# Mutating a minibinder against a DUF2383 domain-containing protein

The target is a DUF2383 domain-containing protein from Catalimonadaceae.

Target sequence: MSKKLEVLSQLNSLLTKSIDAKKGYHKAAEEIDDPSIKGLFMCLAEQRENFRKSTREEIRFLGGEPNTGPMDPDYIQEAFAQPDLLILLNTVDQTLENCLRHELNSLAQYAEGMADADESTRNLIVGQRESVKLALHDLKSLRTSAKLTL

Starting binder sequence: MSPEERRRAARREFERVQAEFEEEVARILAKSRRPGGMSEEELKRRLRKAWREDMRALEEIGEVL

Folding the sequences together gives this model.
Amino acid sequence: MSKKLEVLSQLNSLLTKSIDAKKGYHKAAEEIDDPSIKGLFMCLAEQRENFRKSTREEIRFLGGEPNTGPMDPDYIQEAFAQPDLLILLNTVDQTLENCLRHELNSLAQYAEGMADADESTRNLIVGQRESVKLALHDLKSLRTSAKLTL
Amino acid sequence: MSPEERRRAARREFERVQAEFEEEVARILAKSRRPGGMSEEELKRRLRKAWREDMRALEEIGEVL
């Protein structure tokens, strides 16, 4: 059924985004000394792990095969920035900007409509999209507070 | 335009803006790798400028998503 295959393809794209986001937030937290900022990033990493689990379960419930990880090993190196940019722009401010950029990309991925999906799938996606919007709000607020603190 | 159509259009615009950013970064990096290149400070300045402009555009599109 082509519509079911499209839903599964979108779910697997979102699964990949969740895998990348978990790794990206965990790596970003390692670069942050402030305990409350580090705690926020670790909390977001855990949230994305929960997305991964829930999305994986939904894919299997629909009879699909979940992606097991990044499609390309080098993709992990690009999760939050191109390597050349990281070498030249690696600062606390740049770490926060990379997270913001990644979450904007995640939000764009969630923009794909799933009108043909079952209610459980739509509820999962709406919930995850709203969580990404909240993460963007928190990161933007942190950017403003960091300027006042730093 | 329905909310869904608006989000789909915003998604396409998001992708277009990202493609333009990737091309600009590639041009900057290509210039930096030429013999005589550019200073590290000039490279960082150009990359930061491109980044700020891209992020501004993406954040504006994100408000529709």
């Amino acid at each position: 059924m082509s519509k079911k295959l499209e839903v599964l393809s979108q779910l697997n794209s979102l699964l990949t985004k969740s895998i990348d986001a978990k790794k990206g937030y965990h790596k970003a937290a390692e670069e942050i000394d402030d305990p409350s900022i580090k705690g926020l990033f670790m909390c977001l990493a855990e949230q994305r792990e929960n997305f991964r689990k829930s999305t994986r379960e939904e894919i299997r419930f629909l009879g699909g095969e979940p992606n097991t990880g990044p499609m390309d090993p080098d993709y992990i190196q690009e999760a939050f920035a191109q390597p050349d940019l990281l070498i030249l722009l690696n600062t606390v401010d740049q770490t926060l900007e990379n997270c913001l950029r990644h979450e904007l990309n995640s939000l764009a991925q969630y923009a794909e409509g799933m009108a043909d999906a079952d209610e459980s799938t739509r509820n999962l996606i709406v919930g995850q999209r709203e969580s990404v919007k909240l993460a963007l709000h928190d990161l933007k607020s942190l950017r403003t507070s960091a300027k006042l603190t730093l | 335009m329905s909310p869904e159509e608006r989000r789909r259009a915003a998604r396409r615009e998001f992708e277009r803006v990202q493609a333009e950013f990737e091309e600009e970064v590639a041009r900057i990096l290509a210039k930096s790798r030429r013999p005589g290149g550019m200073s590290e400070e000039e490279l960082k300045r150009r990359l930061r400028k491109a980044w700020r402009e891209d992020m501004r555009a993406l954040e504006e599109i994100g408000e529709v998503l």

Every structure here, and every verdict on whether a mutation strengthens, weakens or maintains binding, is computed rather than measured.

1. What happens on mutating the binder's tryptophan 51 to phenylalanine, when the tryptophan rests against target Leu85, Glu97, Asn98 and Arg101 and hydrogen-bonds to Glu97? The mutation is expected to hurt, so the starting design stays. Phe51 keeps only the packing against Leu85 and Glu97. Its ring is smaller and has no hydrogen-bond donor, which probably accounts for the loss.

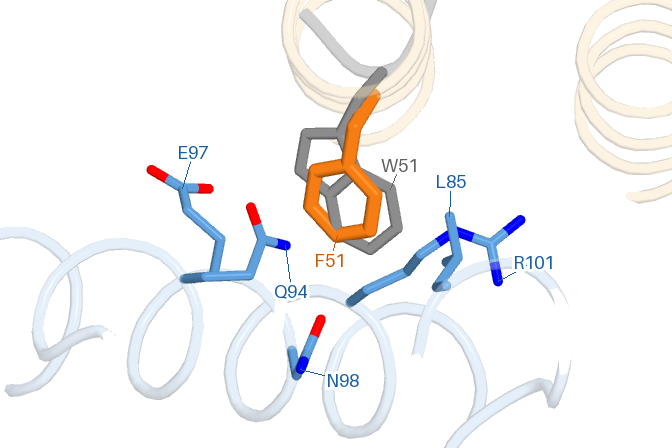
Tryptophan 51 (gray) to phenylalanine (orange), with target Leu85, Gln94, Glu97, Asn98 and Arg101 in blue. Only one of the repeated predictions is pictured each time, with dashes for its possible hydrogen bonds; some don't hold up in repeat predictions, and the text doesn't count them.

2. What about tryptophan 51 to valine, which offers the same target patch a branched aliphatic side chain? This is expected to hurt badly and is dropped. The binder can no longer be placed reliably on the target, likely because valine supplies neither the broad surface of the indole ring nor its hydrogen bond.

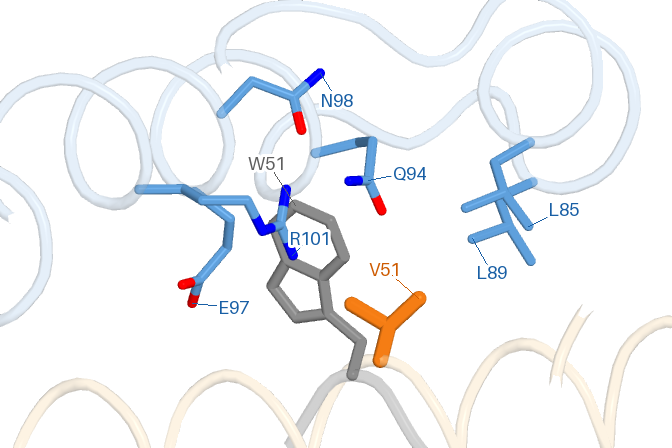
Tryptophan 51 to valine, with target residues including Leu85, Glu97, Asn98 and Arg101.

3. Binder Glu59 forms a salt bridge with target Arg143, touches Lys140 and lies near the like-charged Glu97. How does glutamate 59 to alanine fare? It is expected to hurt greatly and is discarded. Ala59 only grazes target Leu104, and binder Trp51 loses target Leu85. The salt bridge seems to outweigh any repulsion from Glu97.

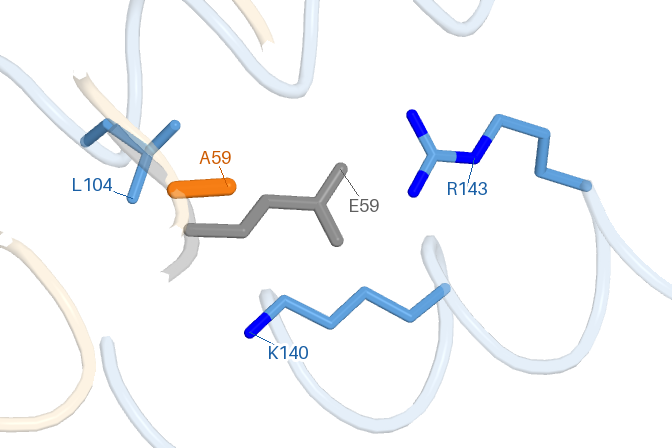
Glutamate 59 to alanine, with target Leu104, Lys140 and Arg143.

4. Does arginine 33 to asparagine matter, at a position in the binder's first helix with no consistent target contact? It is expected to make little difference, and the arginine stays. Asn33 makes no lasting contact either, as suits a position outside the interface.

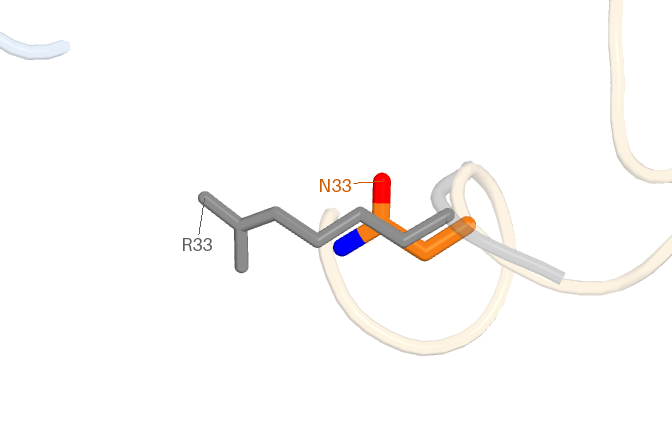
Arginine 33 to asparagine, with the old binder overlaid on the new pose and no target residue near enough to draw.

5. In the binder's second helix, Arg48 leans on target Leu89. What does arginine 48 to tyrosine do? The mutation is expected to hurt severely and is not kept. No dependable binding arrangement emerges, and the original contact alone does not explain so large an effect.

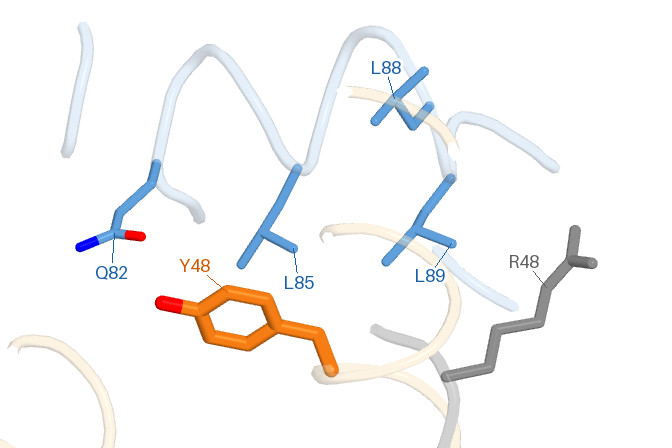
Arginine 48 to tyrosine, overlaid on the earlier design's pose, with target Gln82, Leu85, Leu88 and Leu89.

6. Near the end of that helix, Glu63 makes a salt bridge with target Lys140. What follows from glutamate 63 to tyrosine? It is expected to hurt a great deal, so the starting design stands. The binder's placement becomes uncertain. A bulky ring may fit poorly here, though this trial cannot separate added size from lost charge.

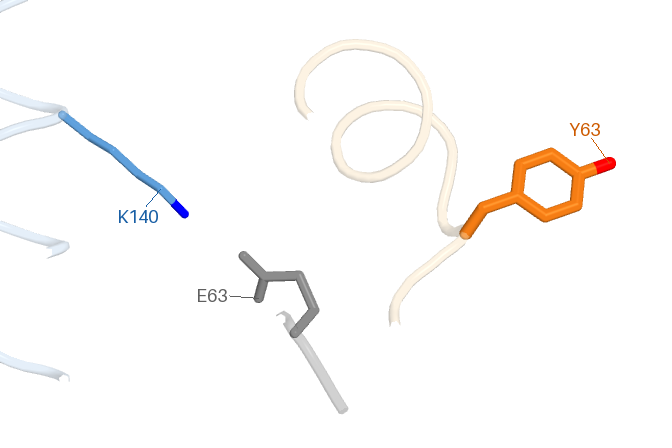
Glutamate 63 to tyrosine, overlaid on the earlier design's pose, with target Lys140.

7. How does the binder respond to glutamate 59 to glutamine, which keeps the shape but removes the charge facing target Arg143 and Glu97? This is expected to hurt sharply and is set aside. The prediction settles on no trustworthy complex. Together with the alanine result, that suggests the charge pairing with Arg143 matters.

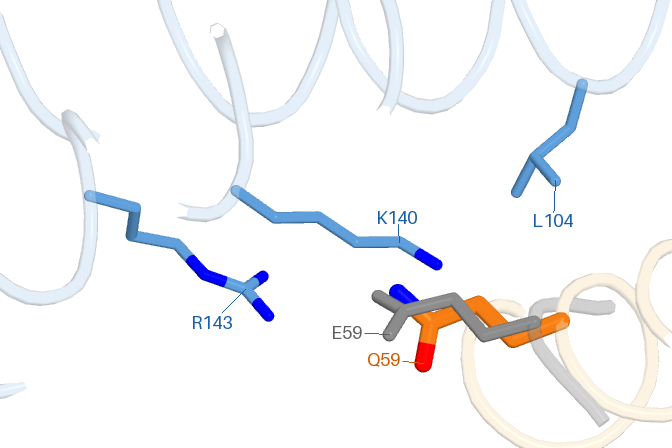
Glutamate 59 to glutamine, with target Leu104, Lys140 and Arg143.

8. Binder Asp54, in the second helix, forms a salt bridge with target Arg101. What comes of aspartate 54 to tryptophan? The mutation is expected to hurt heavily and is dropped. With no reliable model of the complex, the cause is a guess, but the large ring may crowd Arg101, which binder Phe21, Trp51 and Met55 already surround.

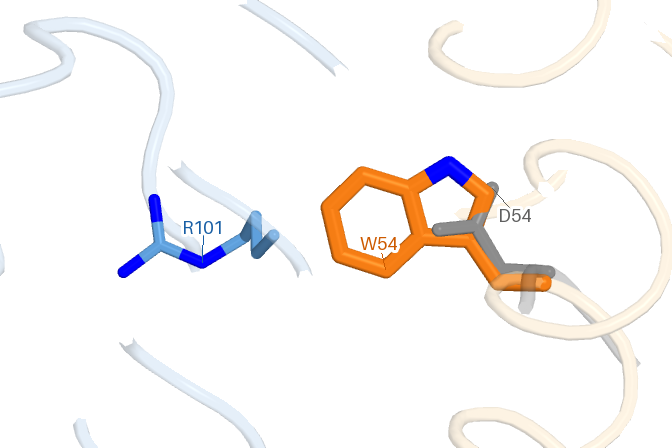
Aspartate 54 to tryptophan, with target Arg101.

9. Binder Glu15, in the first helix, has no stable partner on the target. What is the effect of glutamate 15 to phenylalanine? It is expected to help, and this becomes the best design so far. Phe15 lies against target Ala108 and Gln109. Binder Arg8 and Arg11 also gain packing against target Glu112, while binder Glu59 loses its contact with target Lys140. The ring probably extends the interface by covering surface that the small alanine leaves open.

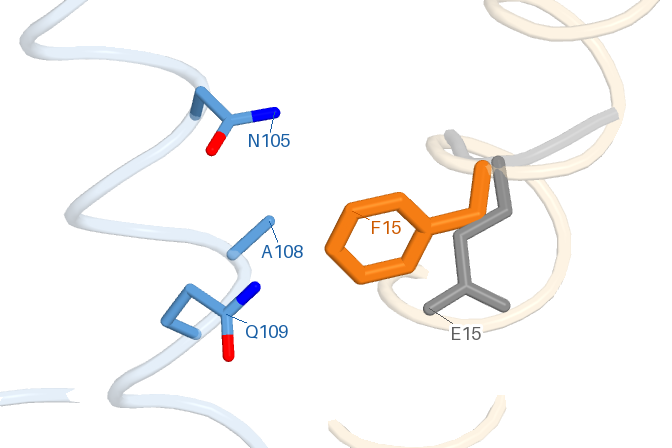
Glutamate 15 to phenylalanine, with target Asn105, Ala108 and Gln109.

10. With Phe15 in place, what does glutamate 63 to asparagine do at the salt bridge with target Lys140? Binding is expected to stay about the same, and Glu63 is retained. Asn63 hardly reaches Lys140, while binder Arg48 gains a hydrogen bond to the backbone of target Leu88. The salt bridge appears dispensable in this design, which points toward bulk as the trouble with tyrosine.

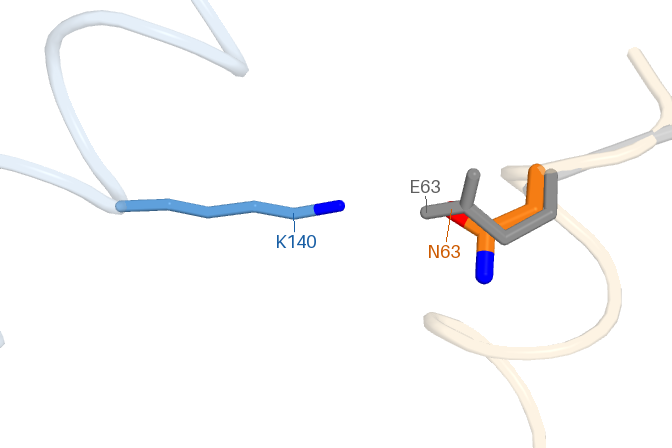
Glutamate 63 to asparagine, with target Lys140.

11. What if the binder's salt-bridge partner for target Arg101 becomes small and neutral, through aspartate 54 to serine? This is expected to help, and Ser54 joins Phe15 in the best design so far. The serine hydrogen-bonds to Arg101, and binder Met55 gains contact with target Leu104, although binder Arg7 and Arg8 lose some packing. A compact polar group may hold Arg101 while letting its neighbors settle.

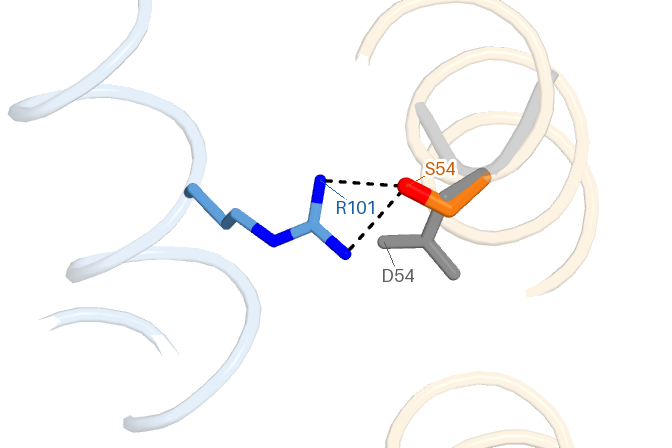
Aspartate 54 to serine, with target Arg101.

12. Binder Glu59 still pairs with target Arg143, close to Glu97. How does glutamate 59 to tyrosine compare? It is expected to hurt, so the glutamate stays. Tyr59 lies against target Leu104, Lys140 and Arg143 and hydrogen-bonds to the last. Binder Leu47 gains target Leu89, but binder Met55 loses Leu104. The added contacts apparently cannot make up for the lost charge pair.

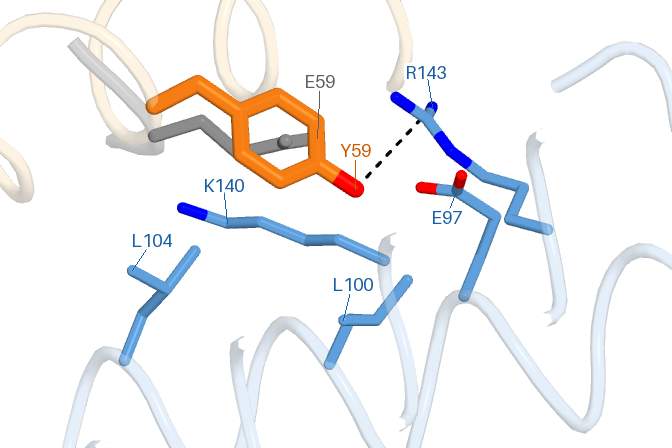
Glutamate 59 to tyrosine, with target Glu97, Leu100, Leu104, Lys140 and Arg143.

13. Early in the binder's second helix, Glu40 makes no persistent target contact. What does the charge reversal glutamate 40 to arginine bring? It is expected neither to help nor to hurt, and is not carried forward. Arg40 reaches target Ile87, but a flexible side chain at the rim of the interface probably adds little.

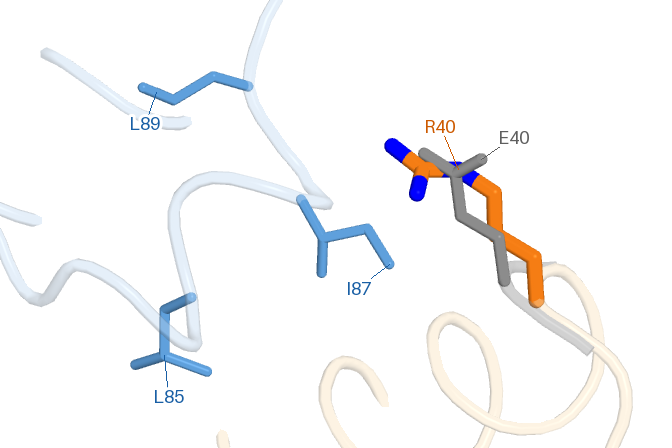
Glutamate 40 to arginine, with target Leu85, Ile87 and Leu89.

14. In the binder's first helix, Arg11 touches target Ala108, Ala111 and Glu112, with a hydrogen bond to the Ala108 backbone and a salt bridge to Glu112. How does arginine 11 to lysine turn out? Predicted binding is essentially unchanged, and Arg11 remains. Lys11 keeps the packing against Ala111 and Glu112 but neither polar link. Binder Arg7 gains a hydrogen bond to the backbone of target Ala111, which may compensate.

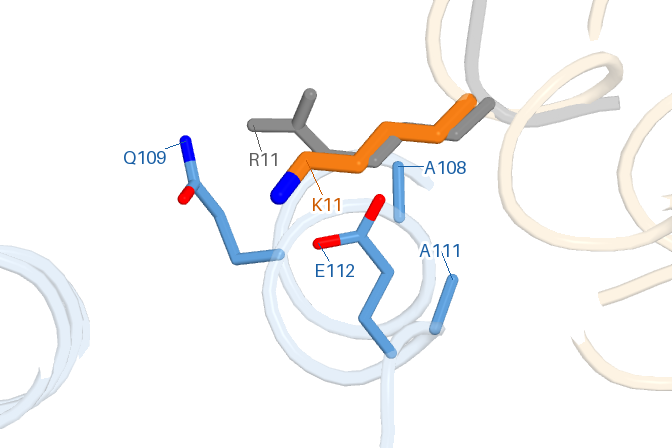
Arginine 11 to lysine, with target Ala108, Gln109, Ala111 and Glu112.

15. Farther along that helix, Gln18 hydrogen-bonds to target Asn105. What results from glutamine 18 to methionine? The mutation is expected to hurt and is discarded. Met18 only brushes target Arg101 and Asn105, though binder Arg7 gains contact with target Arg129. Methionine is similar in length but lacks the amide, so the missing hydrogen bond is the likely cost.

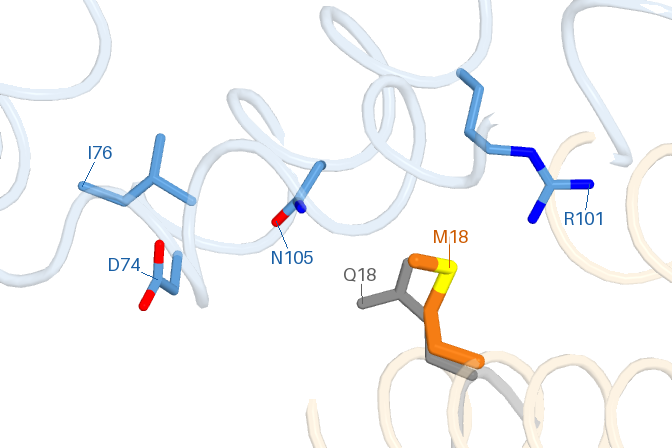
Glutamine 18 to methionine, with target Asp74, Ile76, Arg101 and Asn105.

16. Binder Arg8, early in the first helix, hydrogen-bonds to the backbone of target Glu112. Does arginine 8 to lysine shift anything? Binding is expected to hold roughly steady, and the best design so far is unchanged. Lys8 has no regular target contact, suggesting that this peripheral hydrogen bond is worth little.

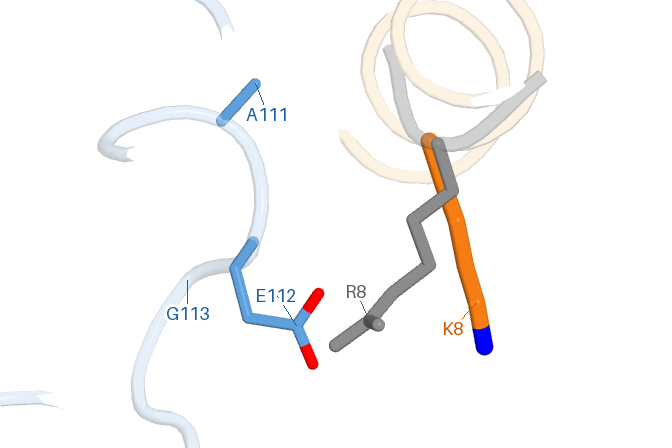
Arginine 8 to lysine, with target Ala111, Glu112 and Gly113.

17. Phe21, in the binder's first helix, sits against target Arg101. What happens with phenylalanine 21 to isoleucine? It is expected to hurt badly and is rejected. Ile21 scarcely meets Arg101, binder Leu58 loses its own contact with that arginine, and binder Trp51 loses its hydrogen bond to target Glu97. The flat ring may organize this cluster in a way that a shorter, branched side chain cannot.

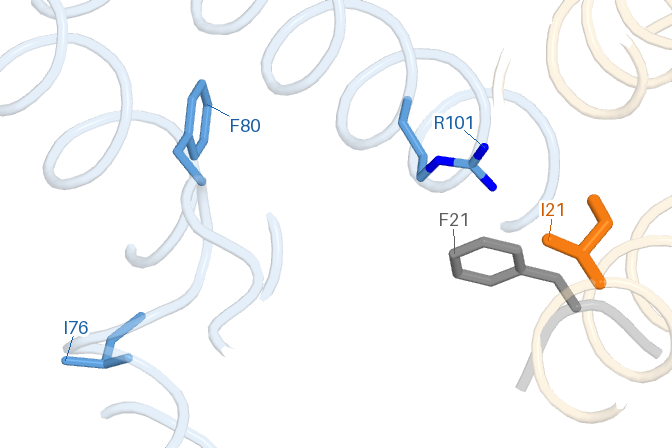
Phenylalanine 21 to isoleucine, with target Ile76, Phe80 and Arg101.

18. Binder Leu58 touches target Arg101 from the second helix. Where does leucine 58 to methionine lead? Little change in binding is expected, so the leucine stays. Met58 also rests on Arg101, and binder Arg7 picks up packing against target Arg129. Either hydrophobic side chain seems able to fill this space.

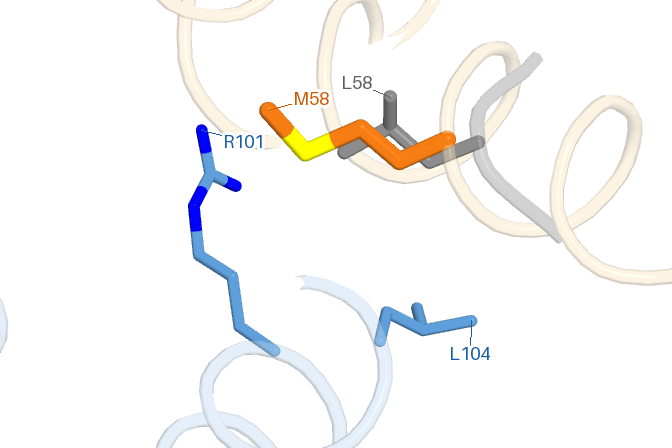
Leucine 58 to methionine, with target Arg101 and Leu104.

The best design overall comes from trial 11 and carries glutamate 15 to phenylalanine and aspartate 54 to serine. It is predicted to bind far better than the starting design, and its interface is modelled with confidence.

Final binder sequence: MSPEERRRAARREFFRVQAEFEEEVARILAKSRRPGGMSEEELKRRLRKAWRESMRALEEIGEVL

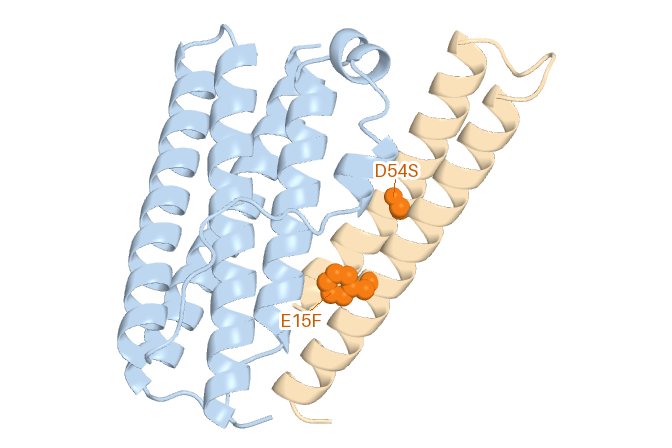
The final complex, with the target pale blue, the binder pale orange and the side chains that differ from the start as orange spheres.

The predictions favor a binder whose two helices surround target Arg101. They prefer aromatic side chains there, with Phe21 against the arginine and Trp51 also hydrogen-bonding to target Glu97. Binder position 54 does best with a small, polar serine, while 58 accepts leucine or methionine. Beyond this cluster, they favor Phe15 over target Ala108, the amide of Gln18 facing target Asn105, and the negative charge of Glu59 opposite target Arg143.

They argue against shrinking binder positions 21 or 51, neutralizing 59, removing the amide at 18, or placing bulky aromatics at 48, 54 or 63. The mutations tried at 8, 11, 33 and 40, and asparagine at 63, are expected to change little, so those positions appear to offer the most freedom.